User: The target is a transglycosylase from unclassified Caudoviricetes.

Target sequence: MDKMRLSCDVCHKGFVLADIKTEIMEDDITIEHGYLKCPHCGHVYTVYYADVEYRQNINRFTELQDELHKLKGVCKRKKYMTADDFKLAYNAESKAREIMDEQKRISSKNKMITAKYKERYEGEPVCQK

Starting binder sequence: GKKRVILHLPIDGRTIPLEISKELFDKLMERAGTEDNVLAVLFKKNLGRPVPNIDVEVTIVED

The predicted pose of the binder on its target:
Amino acid sequence: MDKMRLSCDVCHKGFVLADIKTEIMEDDITIEHGYLKCPHCGHVYTVYYADVEYRQNINRFTELQDELHKLKGVCKRKKYMTADDFKLAYNAESKAREIMDEQKRISSKNKMITAKYKERYEGEPVCQK
Amino acid sequence: GKKRVILHLPIDGRTIPLEISKELFDKLMERAGTEDNVLAVLFKKNLGRPVPNIDVEVTIVED
Repeated sequence: MDKMRLSCDVCHKGFVLADIKTEIMEDDITIEHGYLKCPHCGHVYTVYYADVEYRQNINRFTELQDELHKLKGVCKRKKYMTADDFKLAYNAESKAREIMDEQKRISSKNKMITAKYKERYEGEPVCQK
Repeated sequence: GKKRVILHLPIDGRTIPLEISKELFDKLMERAGTEDNVLAVLFKKNLGRPVPNIDVEVTIVED
């Protein structure tokens, strides 16, 4: 059985990552808090805060992931490639790069959205750094 | 030797090690196409929570 094991950086004990826990914020039902909880010490790790924009961004990211997956088949090397085959593979690789760049921008946006809500609901960073 | 893969998760301003088997990592990479997308694929497929994370760092450990 393949297990995903986290090491808690507070109590230094390992635990199996089985799911991401979620709760809806009391003051705004459109905001979801996703978190991990160490079963040994109870420490909570914020994975995300998601609002409407965050969820729209996730939908876009997922669409792009599906498109990226389809392009892998086009880029697959054949035993006998024509000049047209090479051109198609080059265009697919170029498109794949554009998709990955857009996914990077989307991820950065969502990290900023989460950071905003983390400050709102959790206050200043724990380490004061 | 046996190989394990450590995904260095950038969570909550920390870097939390997540250990998975090399076999699982290879399956995730096949879907993700790049290491940058491995975490998004893992969260969606294995945890049902799509979380895009581009900054995952990967370490392969041999015993």

All structures and changes in binding here are computed predictions, not measurements.

What happens on changing the binder's glutamate 19 to glutamine?

Reply: Glu19, in the binder's second strand, pairs its backbone with that of target Arg5. Predicted binding is unchanged, so the starting design remains the running best. Glutamine makes the same hydrogen bond, which probably explains the tolerance: backbone pairing needs no charge on the side chain.

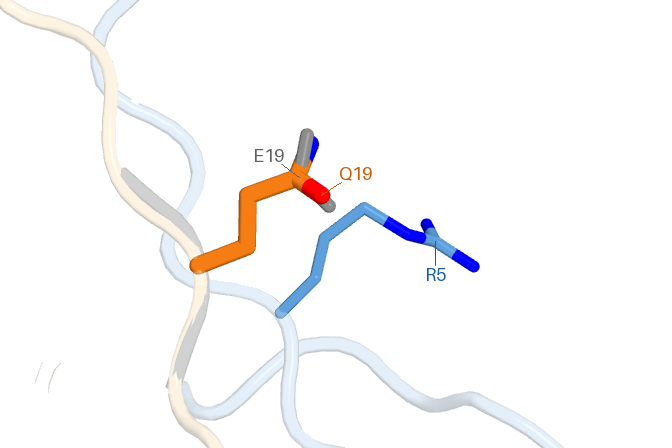
Glutamate 19 to glutamine beside target Arg5, with the old side chain gray, the new one orange and the target blue. Dashes in these pictures mark polar contacts in a single prediction; only those that persist from model to model count as bonds in the text.

User: What about leucine 24 to tryptophan?

Reply: Leu24, in the binder's first helix, rests against target Met4. Predicted affinity stays about level, and the substitution is not kept. Tryptophan reaches target Asp2 and Lys3 as well as Met4, but laying a large ring against those charged residues seems to add little.

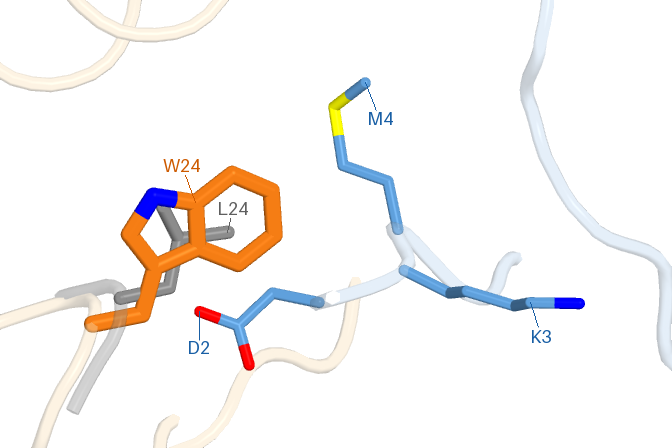
Leucine 24 to tryptophan, with target Asp2, Lys3 and Met4.

User: And leucine 18 to phenylalanine?

Reply: Leu18, on the second strand, nestles among target Met4, Arg5, Leu6 and Leu17. There is a large predicted loss, so leucine stays. Phenylalanine meets the same residues, but contacts shift elsewhere: some form, while binder Ile16 leaves target Asp9 and binder Ile20 and Leu24 leave target Met4. The rigid ring may be too bulky to fit without displacing its neighbours.

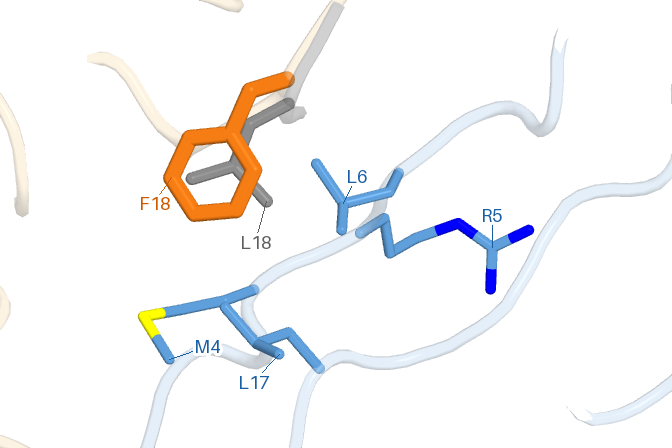
Leucine 18 to phenylalanine among target Met4, Arg5, Leu6 and Leu17.

User: How does leucine 42 to methionine fare?

Reply: Leu42 touches target Met4 from the binder's second helix. The modelled interface is about as good as before, and the running best stands. Methionine preserves that contact, although binder Leu24 loses its own with Met4. One hydrophobic side chain apparently substitutes for another of similar size.

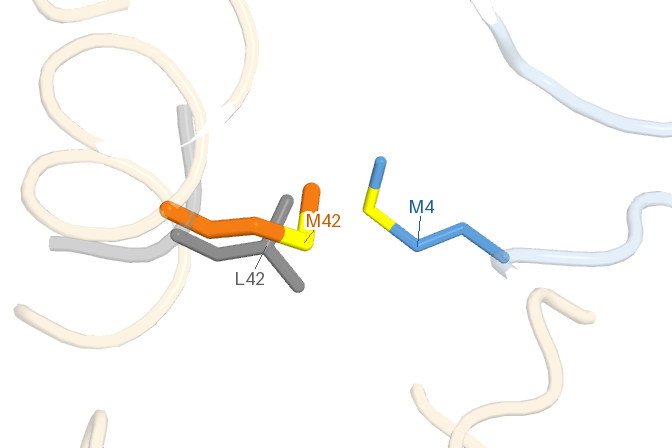
Leucine 42 to methionine next to target Met4.

User: What if the substitution is leucine 42 to arginine?

Reply: This replaces the same leucine against target Met4. Predicted affinity is lower, and the variant is dropped. Arginine still reaches Met4, but among other shifts, binder Ile11 loses target Val47. Since methionine is tolerated, the likely difficulty is placing a longer, charged side chain in a hydrophobic spot.

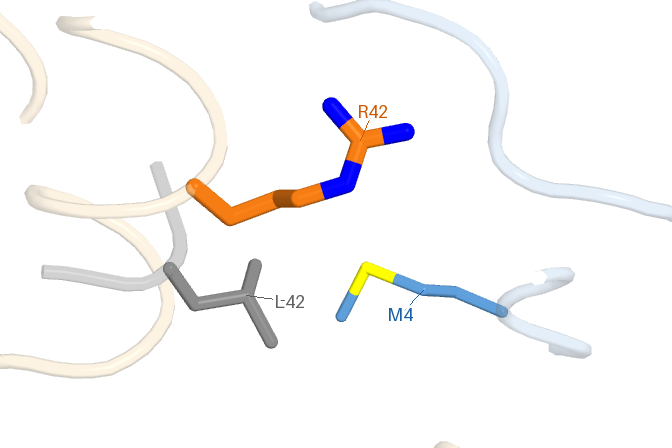
Leucine 42 to arginine next to target Met4.

User: What comes of pairing asparagine 37 to aspartate with valine 51 to isoleucine?

Reply: Asn37, in the second helix, hydrogen bonds to target Gln65 and Gln103, while Val51, in the following loop, lies against target Tyr48. Predicted binding is reduced, so neither is kept. Both new side chains only graze the target. Aspartate lacks the amide's hydrogen bond donor, and isoleucine may fit the loop's position less well, but their effects cannot be separated.

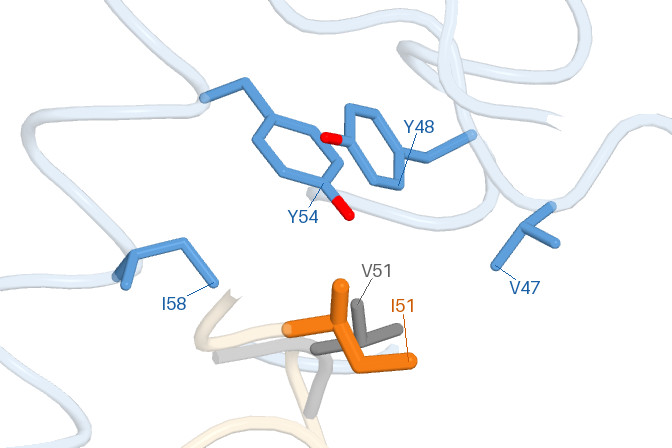
Valine 51 to isoleucine, with target Val47, Tyr48, Tyr54 and Ile58.

User: How about leucine 18 to methionine?

Reply: Leu18 is the strand residue surrounded by target Met4, Arg5, Leu6 and Leu17. Predicted affinity hardly moves, and leucine is retained. Methionine keeps only Met4 and Leu6 of those partners. Its flexibility probably lets it settle into a space that accommodates phenylalanine poorly.

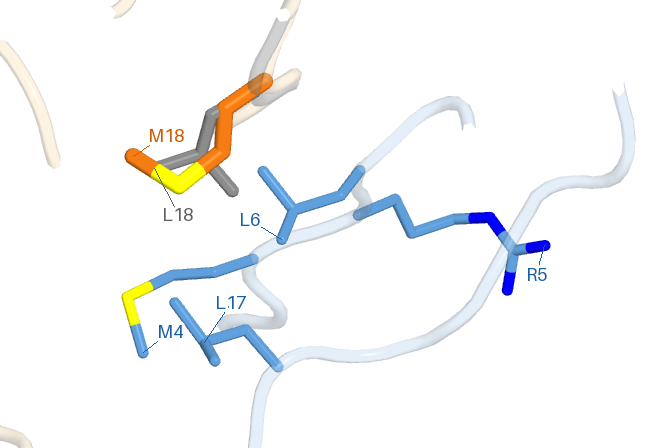
Leucine 18 to methionine among target Met4, Arg5, Leu6 and Leu17.

User: What does isoleucine 16 to proline do?

Reply: Ile16, on the second strand, contacts target Asp9 and Tyr45. The modelled interface deteriorates sharply, and the variant is discarded. No reliable bound arrangement emerges, so its contacts cannot be described. Proline restricts the backbone and lacks an amide hydrogen, so it plausibly distorts the strand that pairs with target Arg5 and Ser7.

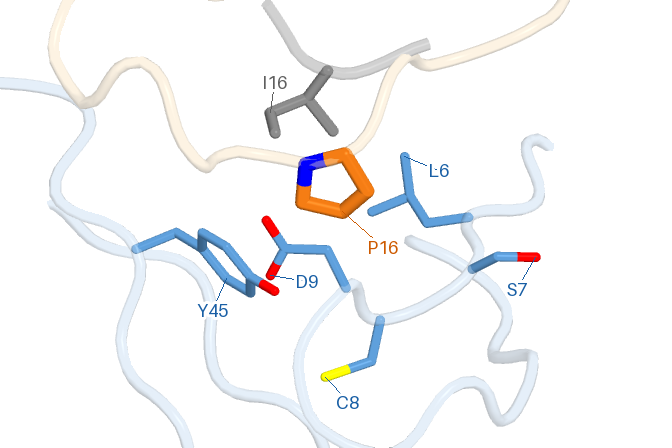
Isoleucine 16 to proline, with target Leu6, Ser7, Cys8, Asp9 and Tyr45.

User: And leucine 24 to histidine together with proline 52 to valine?

Reply: Leu24 touches target Met4, and the binder's loop residue Pro52 sits against target Ile58 and Phe61. Predicted binding is improved, making this variant the running best. His24 contacts target Asp2 as well as Met4. Val52 keeps proline's partners, adds target Ser107 and Asn110, and forms a backbone hydrogen bond to Ser107. Freeing the backbone from proline's ring may allow that bond, though neither substitution can be credited alone.

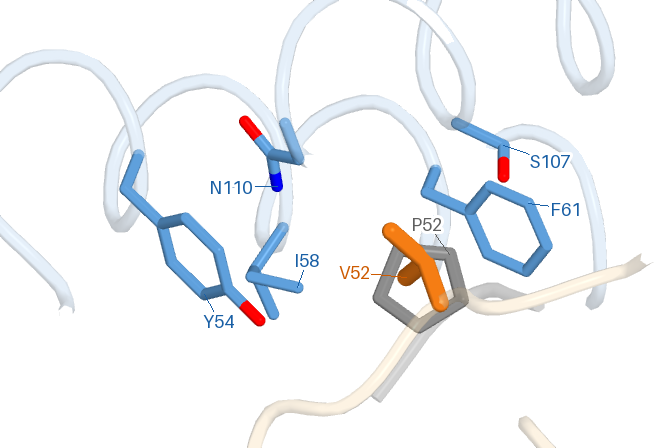
Proline 52 to valine, with target Tyr54, Ile58, Phe61, Ser107 and Asn110.

User: What about arginine 14 to lysine with arginine 49 to proline?

Reply: Arg14, on the second strand, forms a salt bridge with target Asp9 and leans on Tyr45. The binder's loop residue Arg49 meets target Ile20 and Thr22. Predicted affinity is much lower, so both arginines stay. Lys14 keeps the salt bridge and bonds to target His43 but loses Tyr45, while Pro49 makes scant contact. Lost packing or a constrained loop could each contribute.

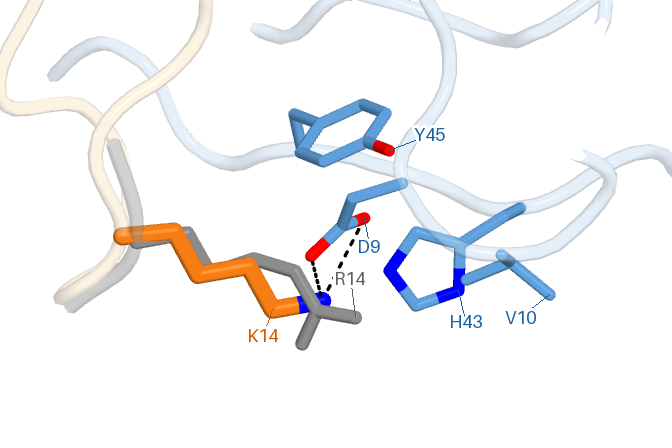
Arginine 14 to lysine, with target Asp9, Val10, His43 and Tyr45.

User: What happens with proline 10 to aspartate?

Reply: Pro10, in the binder's first strand, has no consistent contact with the target. The result is a predicted gain, and Asp10 joins the running best. Aspartate has no steady partner either. Elsewhere, binder Phe43 gains target Leu17 and binder Val52 loses its packing against target Ser107. These contacts do not explain the gain, although removing proline might favor a more regular strand.

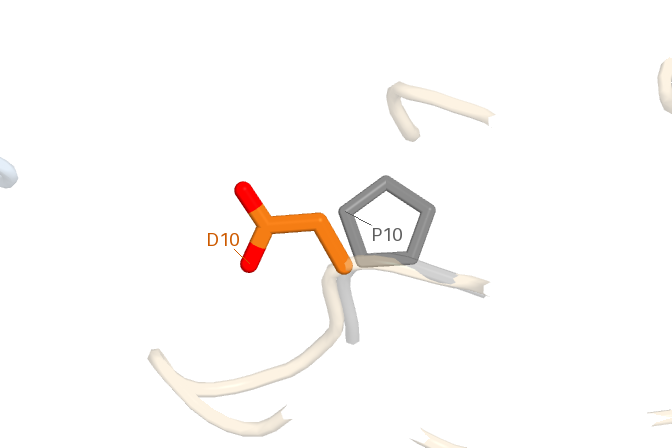
Proline 10 to aspartate, with no target residue near enough to show.

User: And arginine 31 to lysine?

Reply: In the running best, Arg31 of the first helix forms a salt bridge with target Asp66, touches His69 and bonds through its backbone to Gln65. Predicted binding is essentially the same, and arginine stays. Lysine retains only the backbone bond, suggesting that the side chain contacts contribute little here.

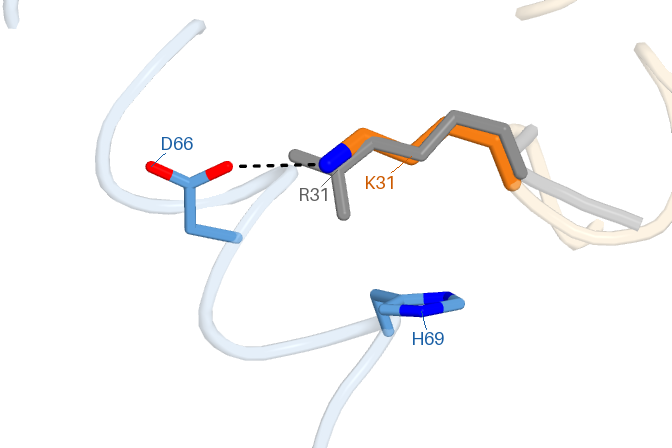
Arginine 31 to lysine near target Asp66 and His69.

User: How does alanine 40 to phenylalanine fare?

Reply: Ala40, in the second helix, touches target Phe61. The modelled interface improves, and Phe40 is carried forward. Its ring spans target Phe61, Thr62 and Gln65, probably covering helix surface that a methyl group leaves exposed. Among accompanying shifts, binder Arg31 gains a hydrogen bond to target His69.

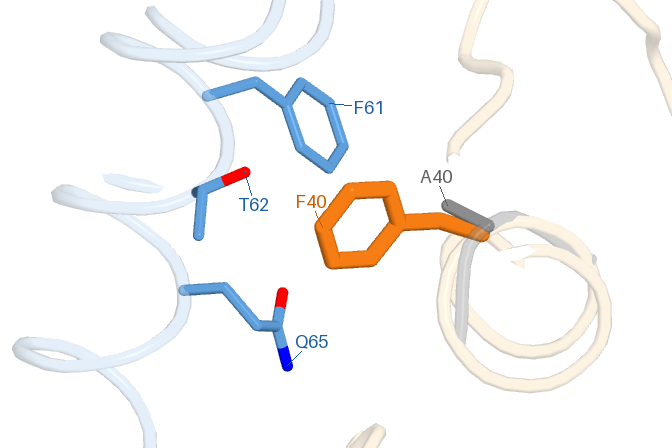
Alanine 40 to phenylalanine against target Phe61, Thr62 and Gln65.

User: What about glutamate 30 to aspartate?

Reply: Glu30, in the first helix, hydrogen bonds through its backbone to target Lys72. Predicted affinity is about the same, leaving the running best as it is. Aspartate loses that bond and only brushes target His69, so the link to Lys72 appears dispensable.

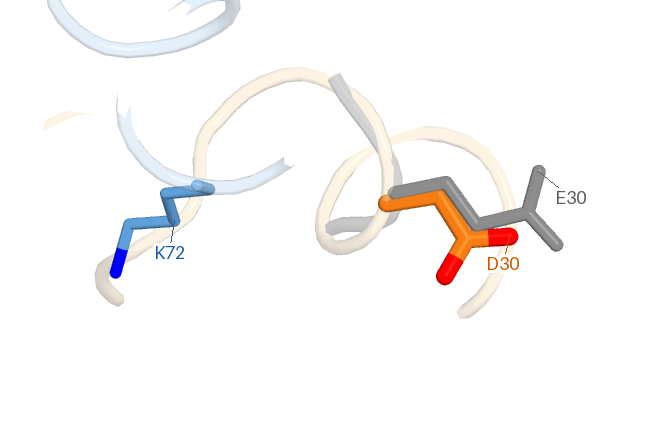
Glutamate 30 to aspartate, with target Lys72.

User: What follows from arginine 31 to methionine plus asparagine 53 to phenylalanine?

Reply: Arg31 engages target Gln65, Asp66 and His69. The binder's loop residue Asn53 hydrogen bonds to target Tyr54 and the Val47 backbone, and lies against Asn110 and Lys111. The pair brings a predicted loss and is set aside. Met31 keeps only the backbone bond to Gln65, while Phe53 gives up asparagine's contacts and skims target Ser107. Because lysine at 31 sheds similar contacts harmlessly, position 53 is the likelier cause, though this variant does not isolate it.

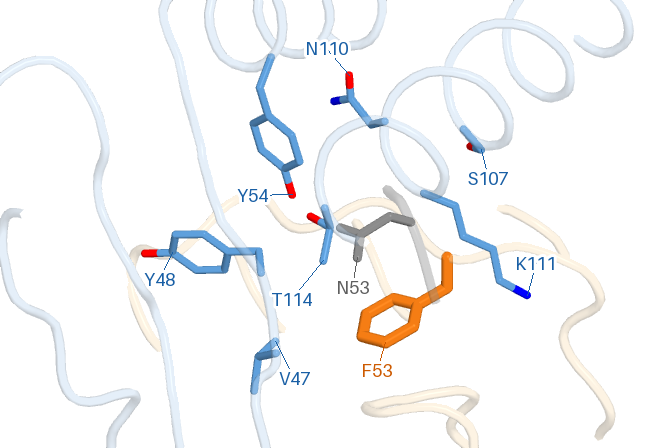
Asparagine 53 to phenylalanine, with target residues including Val47, Tyr54, Ser107, Asn110 and Lys111.

User: And histidine 24 to phenylalanine with phenylalanine 40 to alanine?

Reply: His24 contacts target Asp2 and Met4, and binder Phe40 covers target Phe61, Thr62 and Gln65. Predicted binding is reduced, so the running best holds. Phe24 keeps histidine's partners, whereas Ala40 reaches only Phe61. Undoing the earlier gain at position 40 probably accounts for the loss, despite a new salt bridge between binder Lys27 and target Asp2.

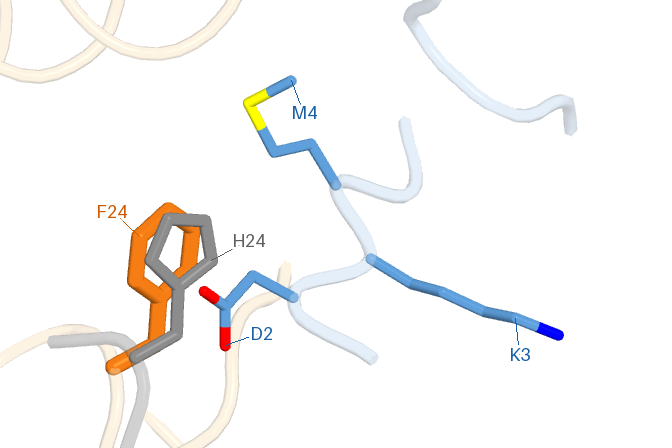
Histidine 24 to phenylalanine beside target Asp2, Lys3 and Met4.

User: What does isoleucine 20 to lysine do?

Reply: Ile20, on the second strand, rests against target Met4. There is no clear predicted gain or loss, and isoleucine stays. Lysine instead forms a salt bridge with target Asp2 and bonds to the Lys3 backbone, while binder Leu18 and His24 lose some packing. The new polar contacts may roughly offset the lost hydrophobic ones.

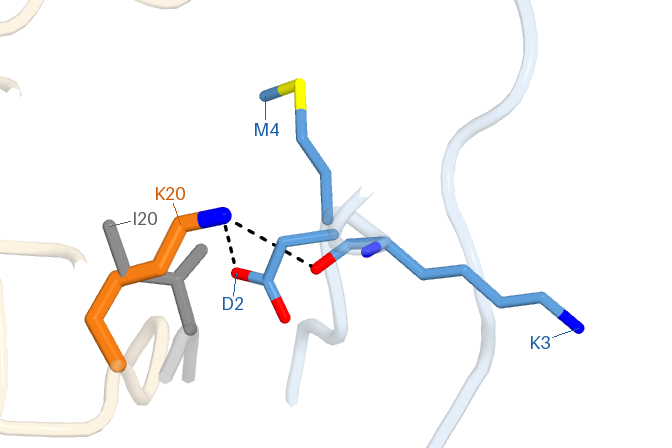
Isoleucine 20 to lysine, with target Asp2, Lys3 and Met4.

User: How about lysine 44 to glutamine?

Reply: Lys44, in the second helix, makes only glancing contact with target Thr62. Predicted binding holds steady, and the substitution is not adopted. Glutamine is just as peripheral, which probably explains the indifference. Binder Arg31 loses its hydrogen bond to target His69 without evident cost.

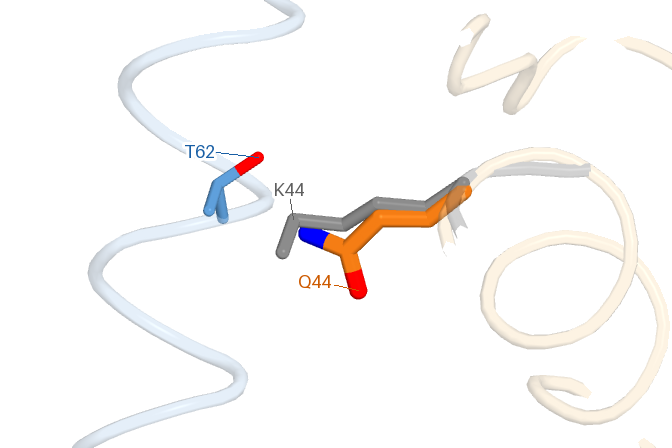
Lysine 44 to glutamine near target Thr62.

User: What about histidine 24 to glutamine with asparagine 53 to serine?

Reply: His24 lies against target Asp2 and Met4, while binder Asn53 engages target Val47, Tyr54, Asn110 and Lys111. Predicted affinity is lower, and neither is kept. Serine preserves asparagine's contacts, but Gln24 scarcely reaches Asp2, and binder Leu18 and Ile20 lose packing nearby. That points toward loosening around target Met4, without excluding a cost from serine.

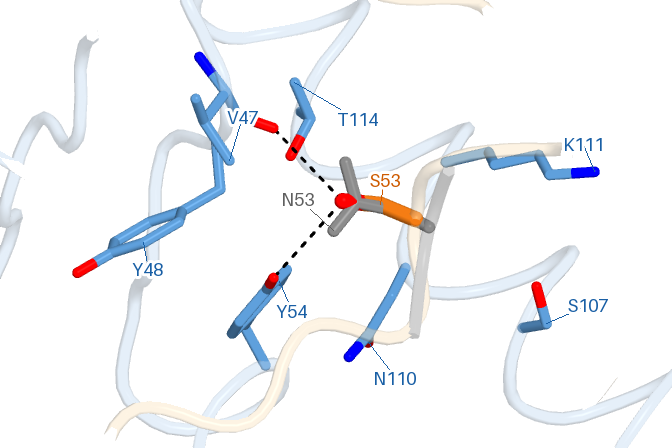
Asparagine 53 to serine, with target residues including Val47, Tyr54, Asn110 and Lys111.

User: Which design is best overall?

Reply: It combines proline 10 to aspartate, leucine 24 to histidine, alanine 40 to phenylalanine and proline 52 to valine. Its predicted binding is greatly improved over the start, and its interface is modelled with confidence.

Final binder sequence: GKKRVILHLDIDGRTIPLEISKEHFDKLMERAGTEDNVLFVLFKKNLGRPVVNIDVEVTIVED

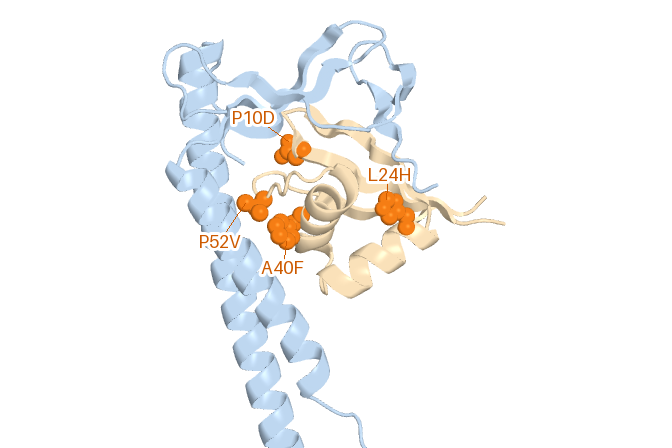
The whole final complex, with the target pale blue, the binder pale orange and side chains that differ from the start as orange spheres.

User: What does this target want from a binder?

Reply: The predictions favor an undistorted strand whose positions 17 and 19 pair with the backbones of target Ser7 and Arg5. Around target Met4, they favor leucine or methionine at binder positions 18 and 42, and a side chain at 24 that can maintain packing, such as histidine. At the strand's other end, the best design keeps salt bridges from binder Asp12 and Arg14 to target Lys118 and Asp9, respectively.

Along the target's helices, they favor an aromatic ring at binder position 40 against target Phe61. Paired substitutions give more tentative support to asparagine at 37, valine at 51 and 52, and a small hydrogen bonding side chain at 53. Away from direct contact, aspartate is preferred to proline at 10.

They disfavor proline at 16, phenylalanine at 18 and arginine at 42, as well as lysine at 14 combined with proline at 49. Conservative substitutions at 19, 30, 31 and 44 make little predicted difference. Added bulk is favored where there seems to be open surface to cover, as at 40, and disfavored where the fit already appears snug, as at 18.